The target was a lipocalin-like protein from Gillisia: MKKTLLILVILASFYSCTKDADDAAKTIDYTGEWELVKMTGSFAGSETTGSDMDWQETYLIKEDETFTKTRVRGDSTSTVSGTYTFTNDGLLDETAGVVIYIEFLHNSKNVLIGNCYSNRSTEYLYFNSKNEMKSTWEACDGPGLKYLNRK

The starting design was a 73-residue minibinder: SLMRIKKEFEKELVPLYPEEFAGGFIFKALAKLYATDPRAREIYERIKRENPEEFPAAEEVFLDFLEAYLASQ

The predicted pose of the binder on its target:
Amino acid sequence: MKKTLLILVILASFYSCTKDADDAAKTIDYTGEWELVKMTGSFAGSETTGSDMDWQETYLIKEDETFTKTRVRGDSTSTVSGTYTFTNDGLLDETAGVVIYIEFLHNSKNVLIGNCYSNRSTEYLYFNSKNEMKSTWEACDGPGLKYLNRK
Amino acid sequence: SLMRIKKEFEKELVPLYPEEFAGGFIFKALAKLYATDPRAREIYERIKRENPEEFPAAEEVFLDFLEAYLASQ
């Protein structure tokens, strides 16, 4: 009776610890509205924010694994949609501080896609530890794009 | 990763061609140099040979820039 109780406690501790780690990783909630707050160009001091940016833009990341992306540029508003997945494999090295990548797969090729692979309908962004979403497009001469959650 | 290969290009080429890279457009400058400068082409091919597992992804990106450069000439 005492030996059986000890074995059960040990097994329960292992199971609980493993489950808690898995659940914690799965409870990071990136859903919501992610607003573009900063653009950075190719040279030092080229940062723009707010209405000074060449466009305004939002990703809406939904719980059903779909997204919408809206860009306002001048008098034009464009909205596109698709699906997303998370991945640990991406374009950047460890100095970027990547927590996880997000891959936005657009329903079709469109002009709102900013990526390093011109023949793909996928955008690659990442989240860092400061609750910022950032584009990987700058890795290949694209603009630096930073988004904040507006939940 | 793409970024590691990009850093190898920067390390090798920026000191040799500071004017071409002054704008901060690494792939655009690389495409022009590859098309017009035998020494830059040789450096590109060496980095490619030295990085057989990572280079294919970076080359996919680079070829788009090279195609754009050639089309603009």

The site comprised target loops bearing S42, L91 to D93, C116 to R120, C140 and D141, together with the helical residues T95, E138 and A139. The binder's first helix lay against target L91 to T95 and A139, its fifth helix met the C116 to R120 loop, and the start of its third helix offered backbone hydrogen bonds to target D141. All structures and binding changes described here were computed, not observed in experiments. Each round edited the best design so far, called the reference, which at first was the starting design.

Round 1 combined F25->D + V61->K. Binder F25, in the loop before helix 3, rested against target S42 and D141, and V61 against target C116 and Y117. The pair was predicted to impair binding severely, and no reliable complex emerged. Both edits put charge into nonpolar contacts, and D25 may also have been repelled by target D141.

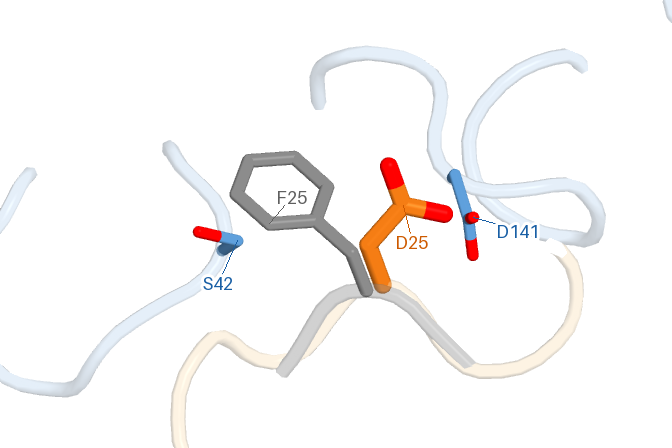
F25->D overlaid on the reference pose near target S42 and D141, with the old side chain gray, the new one orange and target residues blue. Each close-up shows one of several predicted models, with close polar atoms joined by dashes; only those that persist from model to model count as bonds in the text.

Round 2 tried K6->G + F25->W + A57->Q. K6, in helix 1, hydrogen-bonded to the backbone of target E138 and A139; F25 met target S42 and D141; A57, in helix 5, only grazed target Y117. The calculation strongly disfavored the set and could not place the binder with confidence. Lost lysine bonds, a helix loosened by glycine or added bulk could each have contributed.

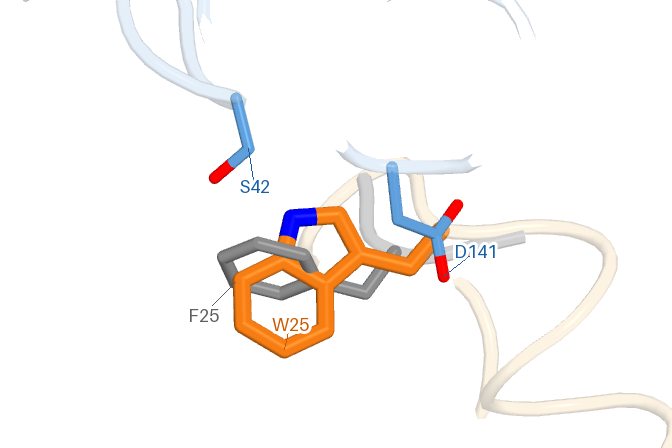
F25->W overlaid on the reference pose beside target S42 and D141.

In round 3 the edits were M3->Y + F27->R. M3 formed a backbone hydrogen bond with target L91 and nestled against L92, D93 and A139. F27, in helix 3, covered target C140 and D141 and bonded to the latter through its backbone. This combination was predicted to be highly deleterious, leaving no trustworthy pose. Tyrosine may have been too rigid to replace methionine, or arginine too polar to replace phenylalanine.

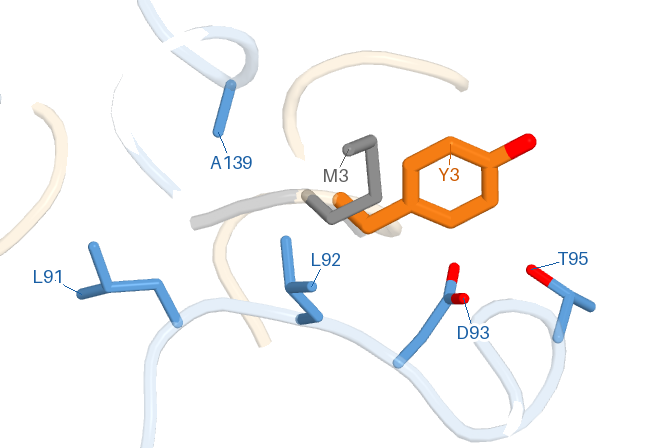
M3->Y overlaid on the reference pose among target L91, L92, D93 and A139.

Round 4 made L2->T + R4->F in helix 1. L2 touched target L91 and C116 and shared a backbone hydrogen bond with L91, whereas R4 merely brushed target D93. Binding was predicted to be greatly impaired, and the binder's position became uncertain. Threonine offers less nonpolar surface than leucine, a plausible cost, though the two edits could not be separated.

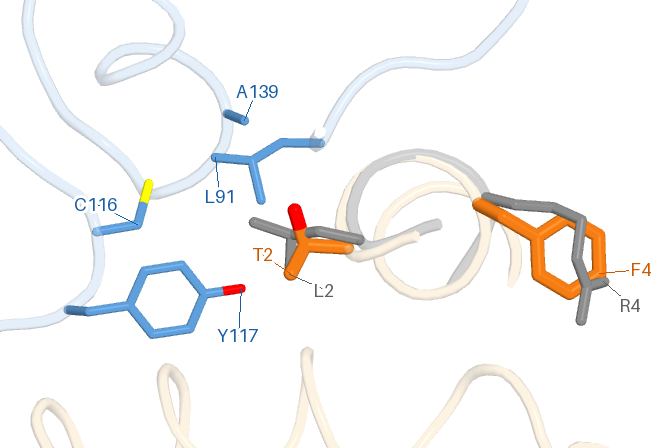
L2->T + R4->F overlaid on the reference pose near target L91, C116, Y117 and A139.

Round 5 tested F65->K alone, replacing a helix 5 ring that lay against target C140 and D141. The edit was disfavored by the calculation. K65 scarcely reached either residue, although binder V61 gained contact with C140. A nearby aspartate was apparently not enough to make lysine suitable where a broad nonpolar face had been.

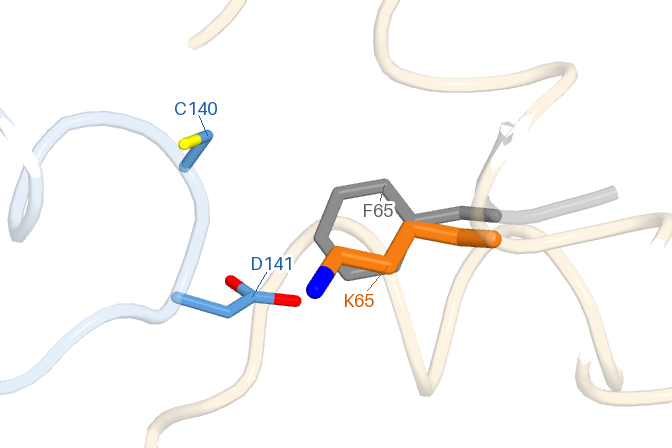
F65->K beside target C140 and D141.

Round 6 paired F27->A + E60->I. F27 covered target C140 and D141, while E60, in helix 5, leaned on target Y117 and formed a salt bridge with R120. A large impairment of binding was predicted, with no dependable arrangement of the chains. Removing the ring, the charge pair or both was the likely cause.

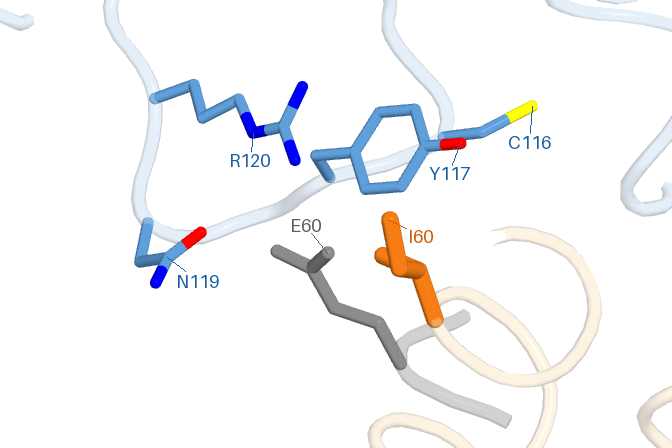
E60->I overlaid on the reference pose near target Y117, N119 and R120.

With F65->G, round 7 removed the ring lying on target C140 and D141. The edit was predicted to be deleterious. G65 made no lasting target contact, and binder K6 lost its hydrogen bond to the backbone of target A139. As with lysine, the penalty suggested that this patch needed nonpolar cover.

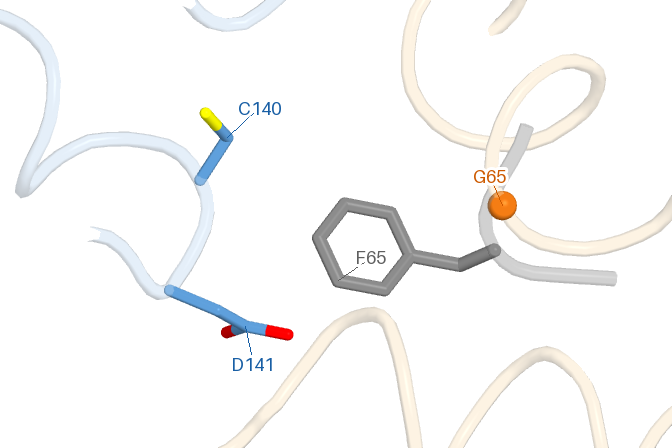
F65->G next to target C140 and D141.

Round 8 isolated K6->A, shortening the side chain that touched target A139 and bonded to the backbone of E138 and A139. The calculation disfavored it heavily and gave no credible complex. Since alanine suits helices well, the loss probably reflected the lysine's own interactions: its long arm can bring an ammonium group to target carbonyl oxygens.

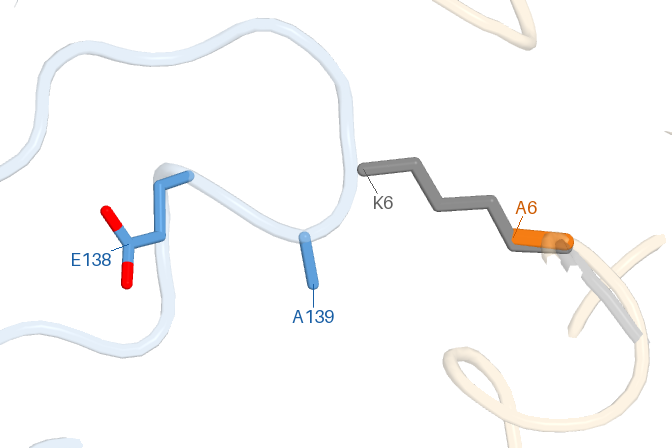
K6->A overlaid on the reference pose beside target E138 and A139.

Round 9 introduced V61->P, where valine sat against target C116 and Y117 in helix 5. The edit was predicted to improve binding, and the variant became the reference. P61 kept both contacts, and binder A57 gained a backbone hydrogen bond to Y117. Proline is compact and nonpolar like valine but lacks the amide hydrogen that would bond to the residue four places earlier. It may thus have freed the A57 carbonyl for the target.

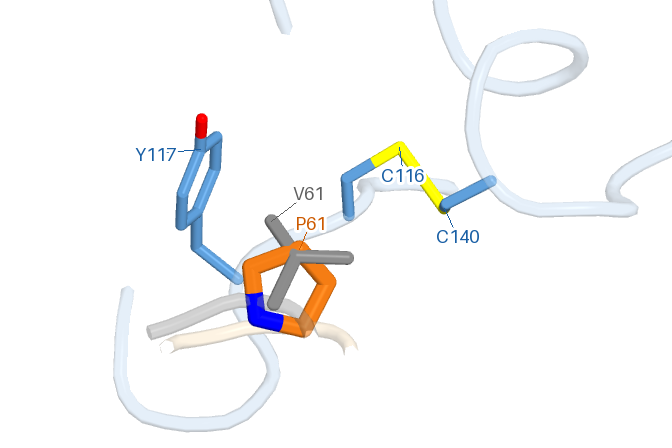
V61->P against target C116, Y117 and C140.

Round 10 applied I26->F + K28->R + A57->N to this new reference. I26 and K28, in helix 3, made backbone hydrogen bonds to target D141, and A57 made one to target Y117. Together the edits were predicted to be strongly deleterious. F26 and R28 kept their bonds, and R28 added a salt bridge to D141 and a hydrogen bond to its backbone. However, N57 only skimmed Y117, and binder L2 lost a contact it had been making with target A139. These losses may have outweighed the gains.

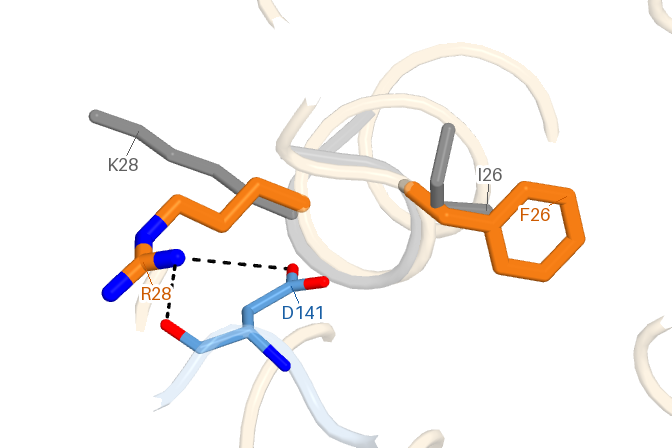
K28->R + I26->F around target D141.

Round 11 brought K6->D + G23->N + E60->Y. K6 bonded to the backbone of target A139, the backbone of loop residue G23 bonded to target S42, and E60 met target Y117 and R120. The set was predicted to impair binding sharply, and its placement was unreliable. Aspartate cannot donate a hydrogen bond as lysine does, and tyrosine cannot replace the salt bridge, so several explanations were open.

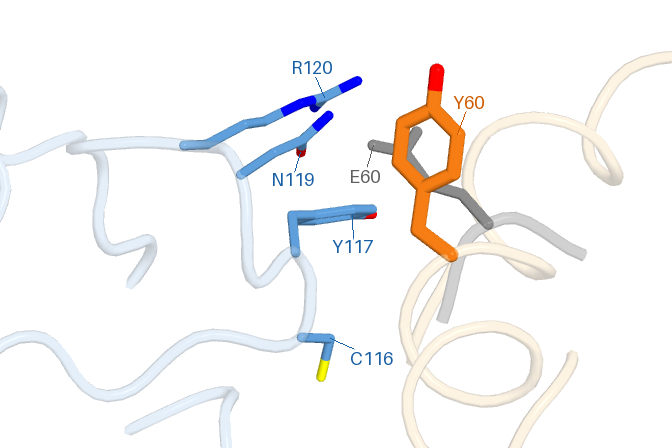
E60->Y near target Y117, N119 and R120.

Round 12 altered helix 5 with A57->S + E60->Q + F65->L. The old residues supplied, respectively, the backbone bond to target Y117, the salt bridge to target R120 and the cover on target C140 and D141. The variant was strongly disfavored by the calculation, which yielded no convincing pose. Each substitution was fairly conservative, but a lost charge and a smaller nonpolar surface may have added up.

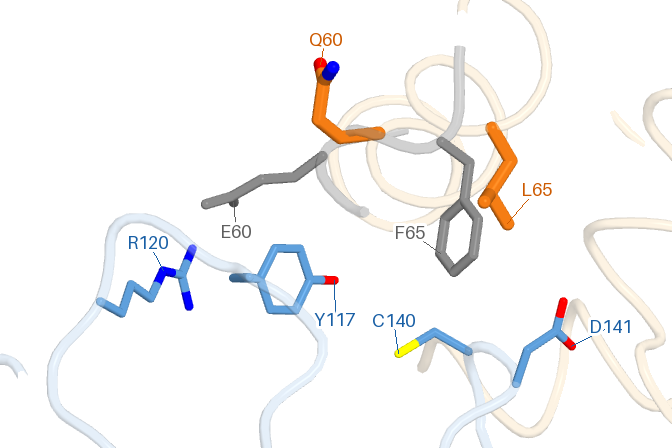
F65->L + E60->Q with target Y117, R120, C140 and D141.

In round 13 the changes were E8->M + I26->F. E8, in helix 1, had no persistent target contact, and I26 bonded to target D141 through its backbone. The pair was predicted to be beneficial and was carried forward in the reference. M8 made no steady contact either, and F26 retained the same bond, so the contacts did not explain the gain.

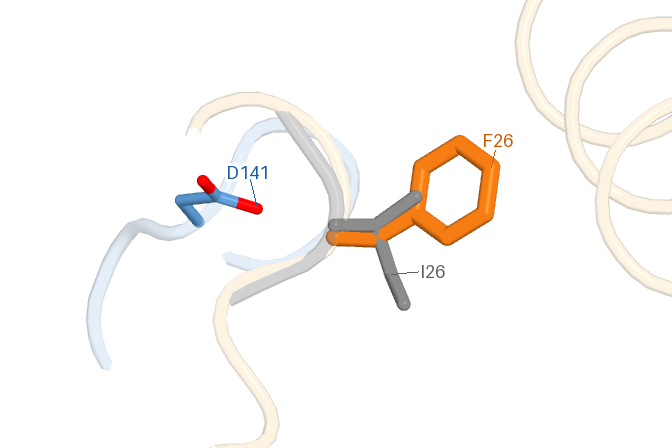
I26->F beside target D141.

Round 14 combined E20->D + K28->R + A58->F. Neither E20, in helix 2, nor A58, in helix 5, steadily touched the target; K28 made a backbone bond to target D141. The calculation favored this set, which became the reference. D20 and F58 remained out of contact, while R28 kept the backbone bond and added a salt bridge to D141. Arginine pairs well with carboxylates and offered a plausible explanation, though it was not tested alone. With F26 and R28 now both in a favored design, suspicion for round 10 fell on A57->N.

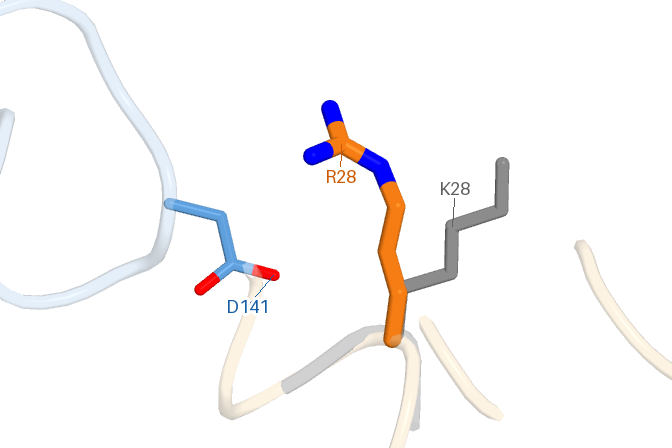
K28->R beside target D141.

Round 15 tried M3->K + G24->H + P61->Y. M3 bonded to the backbone of target L91 and lay against L92, D93 and A139; G24 lightly touched target S42; P61 met target C116 and Y117. A severe impairment of binding was predicted, without a well-defined complex. Charge at position 3 or crowding by either new ring could have been responsible.

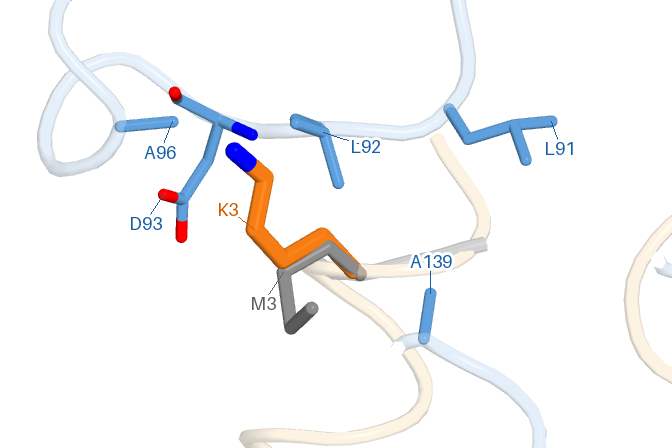
M3->K overlaid on the reference pose among target L91, L92, D93 and A139.

Round 16 made M3->R + F25->W + E60->F. M3 sat among target L91 to D93 and A139, F25 against target S42 and D141, and E60 against target Y117 and R120. These edits were predicted to be very deleterious. The binder shifted, leaving R3 only glancing contacts with target T95, T136, E138 and A139. W25 touched D141 but not S42, and F60 lay on Y117 and N119 without the salt bridge. Binder K7 also lost its salt bridge and packing with target D93 and its hydrogen bond to T95, suggesting that helix 1 had been unseated.

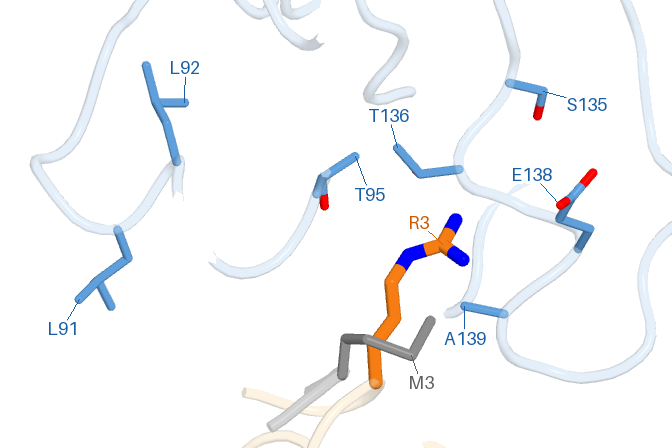
M3->R near target L91, L92, T95, T136, E138 and A139.

Round 17 examined L2->F, at a leucine that now lay against target C116 and A139. The edit was predicted to impair binding. F2 kept A139 but exchanged C116 for L91. Binder M3 lost its backbone bond to L91 and its contact with A139, and K7 no longer nestled against target D93. The larger, flatter side chain seemed to disturb the fit of its neighbors.

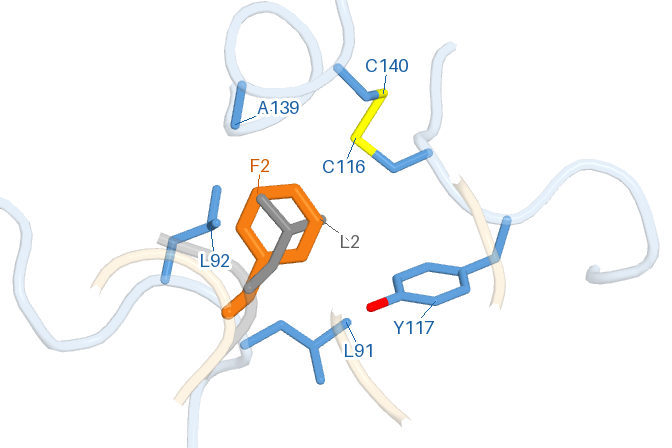
L2->F among target L91, C116 and A139.

Round 18 paired E60->Q + D64->S. E60 leaned on target Y117 and formed the salt bridge with R120, while D64, a helical turn away, hydrogen-bonded to target S118. The calculation disfavored the pair. Q60 stayed on Y117 but traded the salt bridge for a hydrogen bond to N119, and S64 lost steady contact. In helix 1, M3 lost its backbone bond to target L91, and K7 its packing on D93 and bond to T95. The neutral replacements probably held this loop less firmly, although neither was isolated.

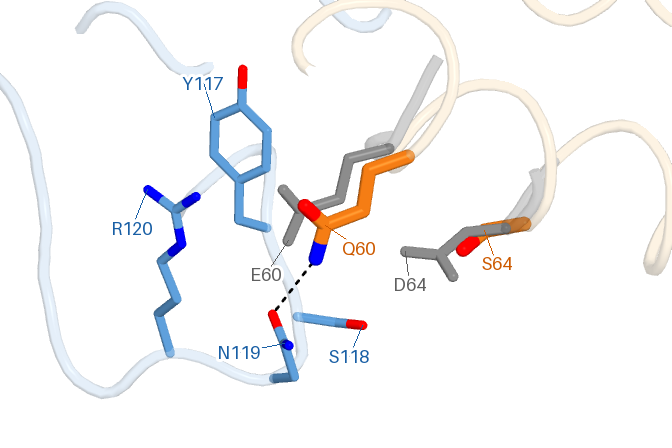
E60->Q + D64->S facing target Y117, S118, N119 and R120.

The best design overall came from round 14 and carried E8->M + E20->D + I26->F + K28->R + A58->F + V61->P. It was predicted to bind far better than the starting design, with a confidently modelled interface.

Its sequence was: SLMRIKKMFEKELVPLYPEDFAGGFFFRALAKLYATDPRAREIYERIKRENPEEFPAFEEPFLDFLEAYLASQ

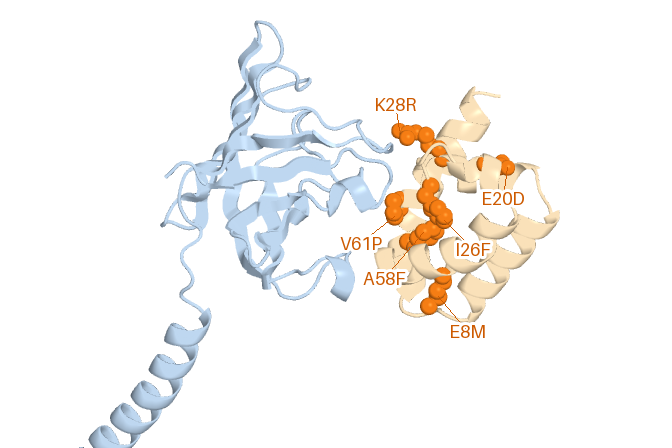
The final complex, with the target pale blue, the binder pale orange and side chains differing from the start shown as orange spheres.

The predictions favored a binder that combined close nonpolar fit with well-placed charges. Single edits gave the firmest guidance: leucine over phenylalanine at binder position 2, a lysine at 6 reaching the backbone of target A139, proline over valine at 61 against target C116 and Y117, and phenylalanine over lysine or glycine at 65 against target C140 and D141.

Evidence elsewhere came from grouped edits or retained contacts. Target D141 was best served by the binder's backbone at 26 to 28, with phenylalanines at 25 and 27 and arginine at 28. In helix 1, flexible M3 fitted against target L92 and A139, and K7 paired with D93. In helix 5, small A57 bonded to target Y117, and acidic E60 and D64 engaged R120 and S118. The calculations argued against putting charge into the nonpolar contacts, enlarging the side chains at 2 and 3, shortening K6 or removing the acids that faced the target's R120 loop.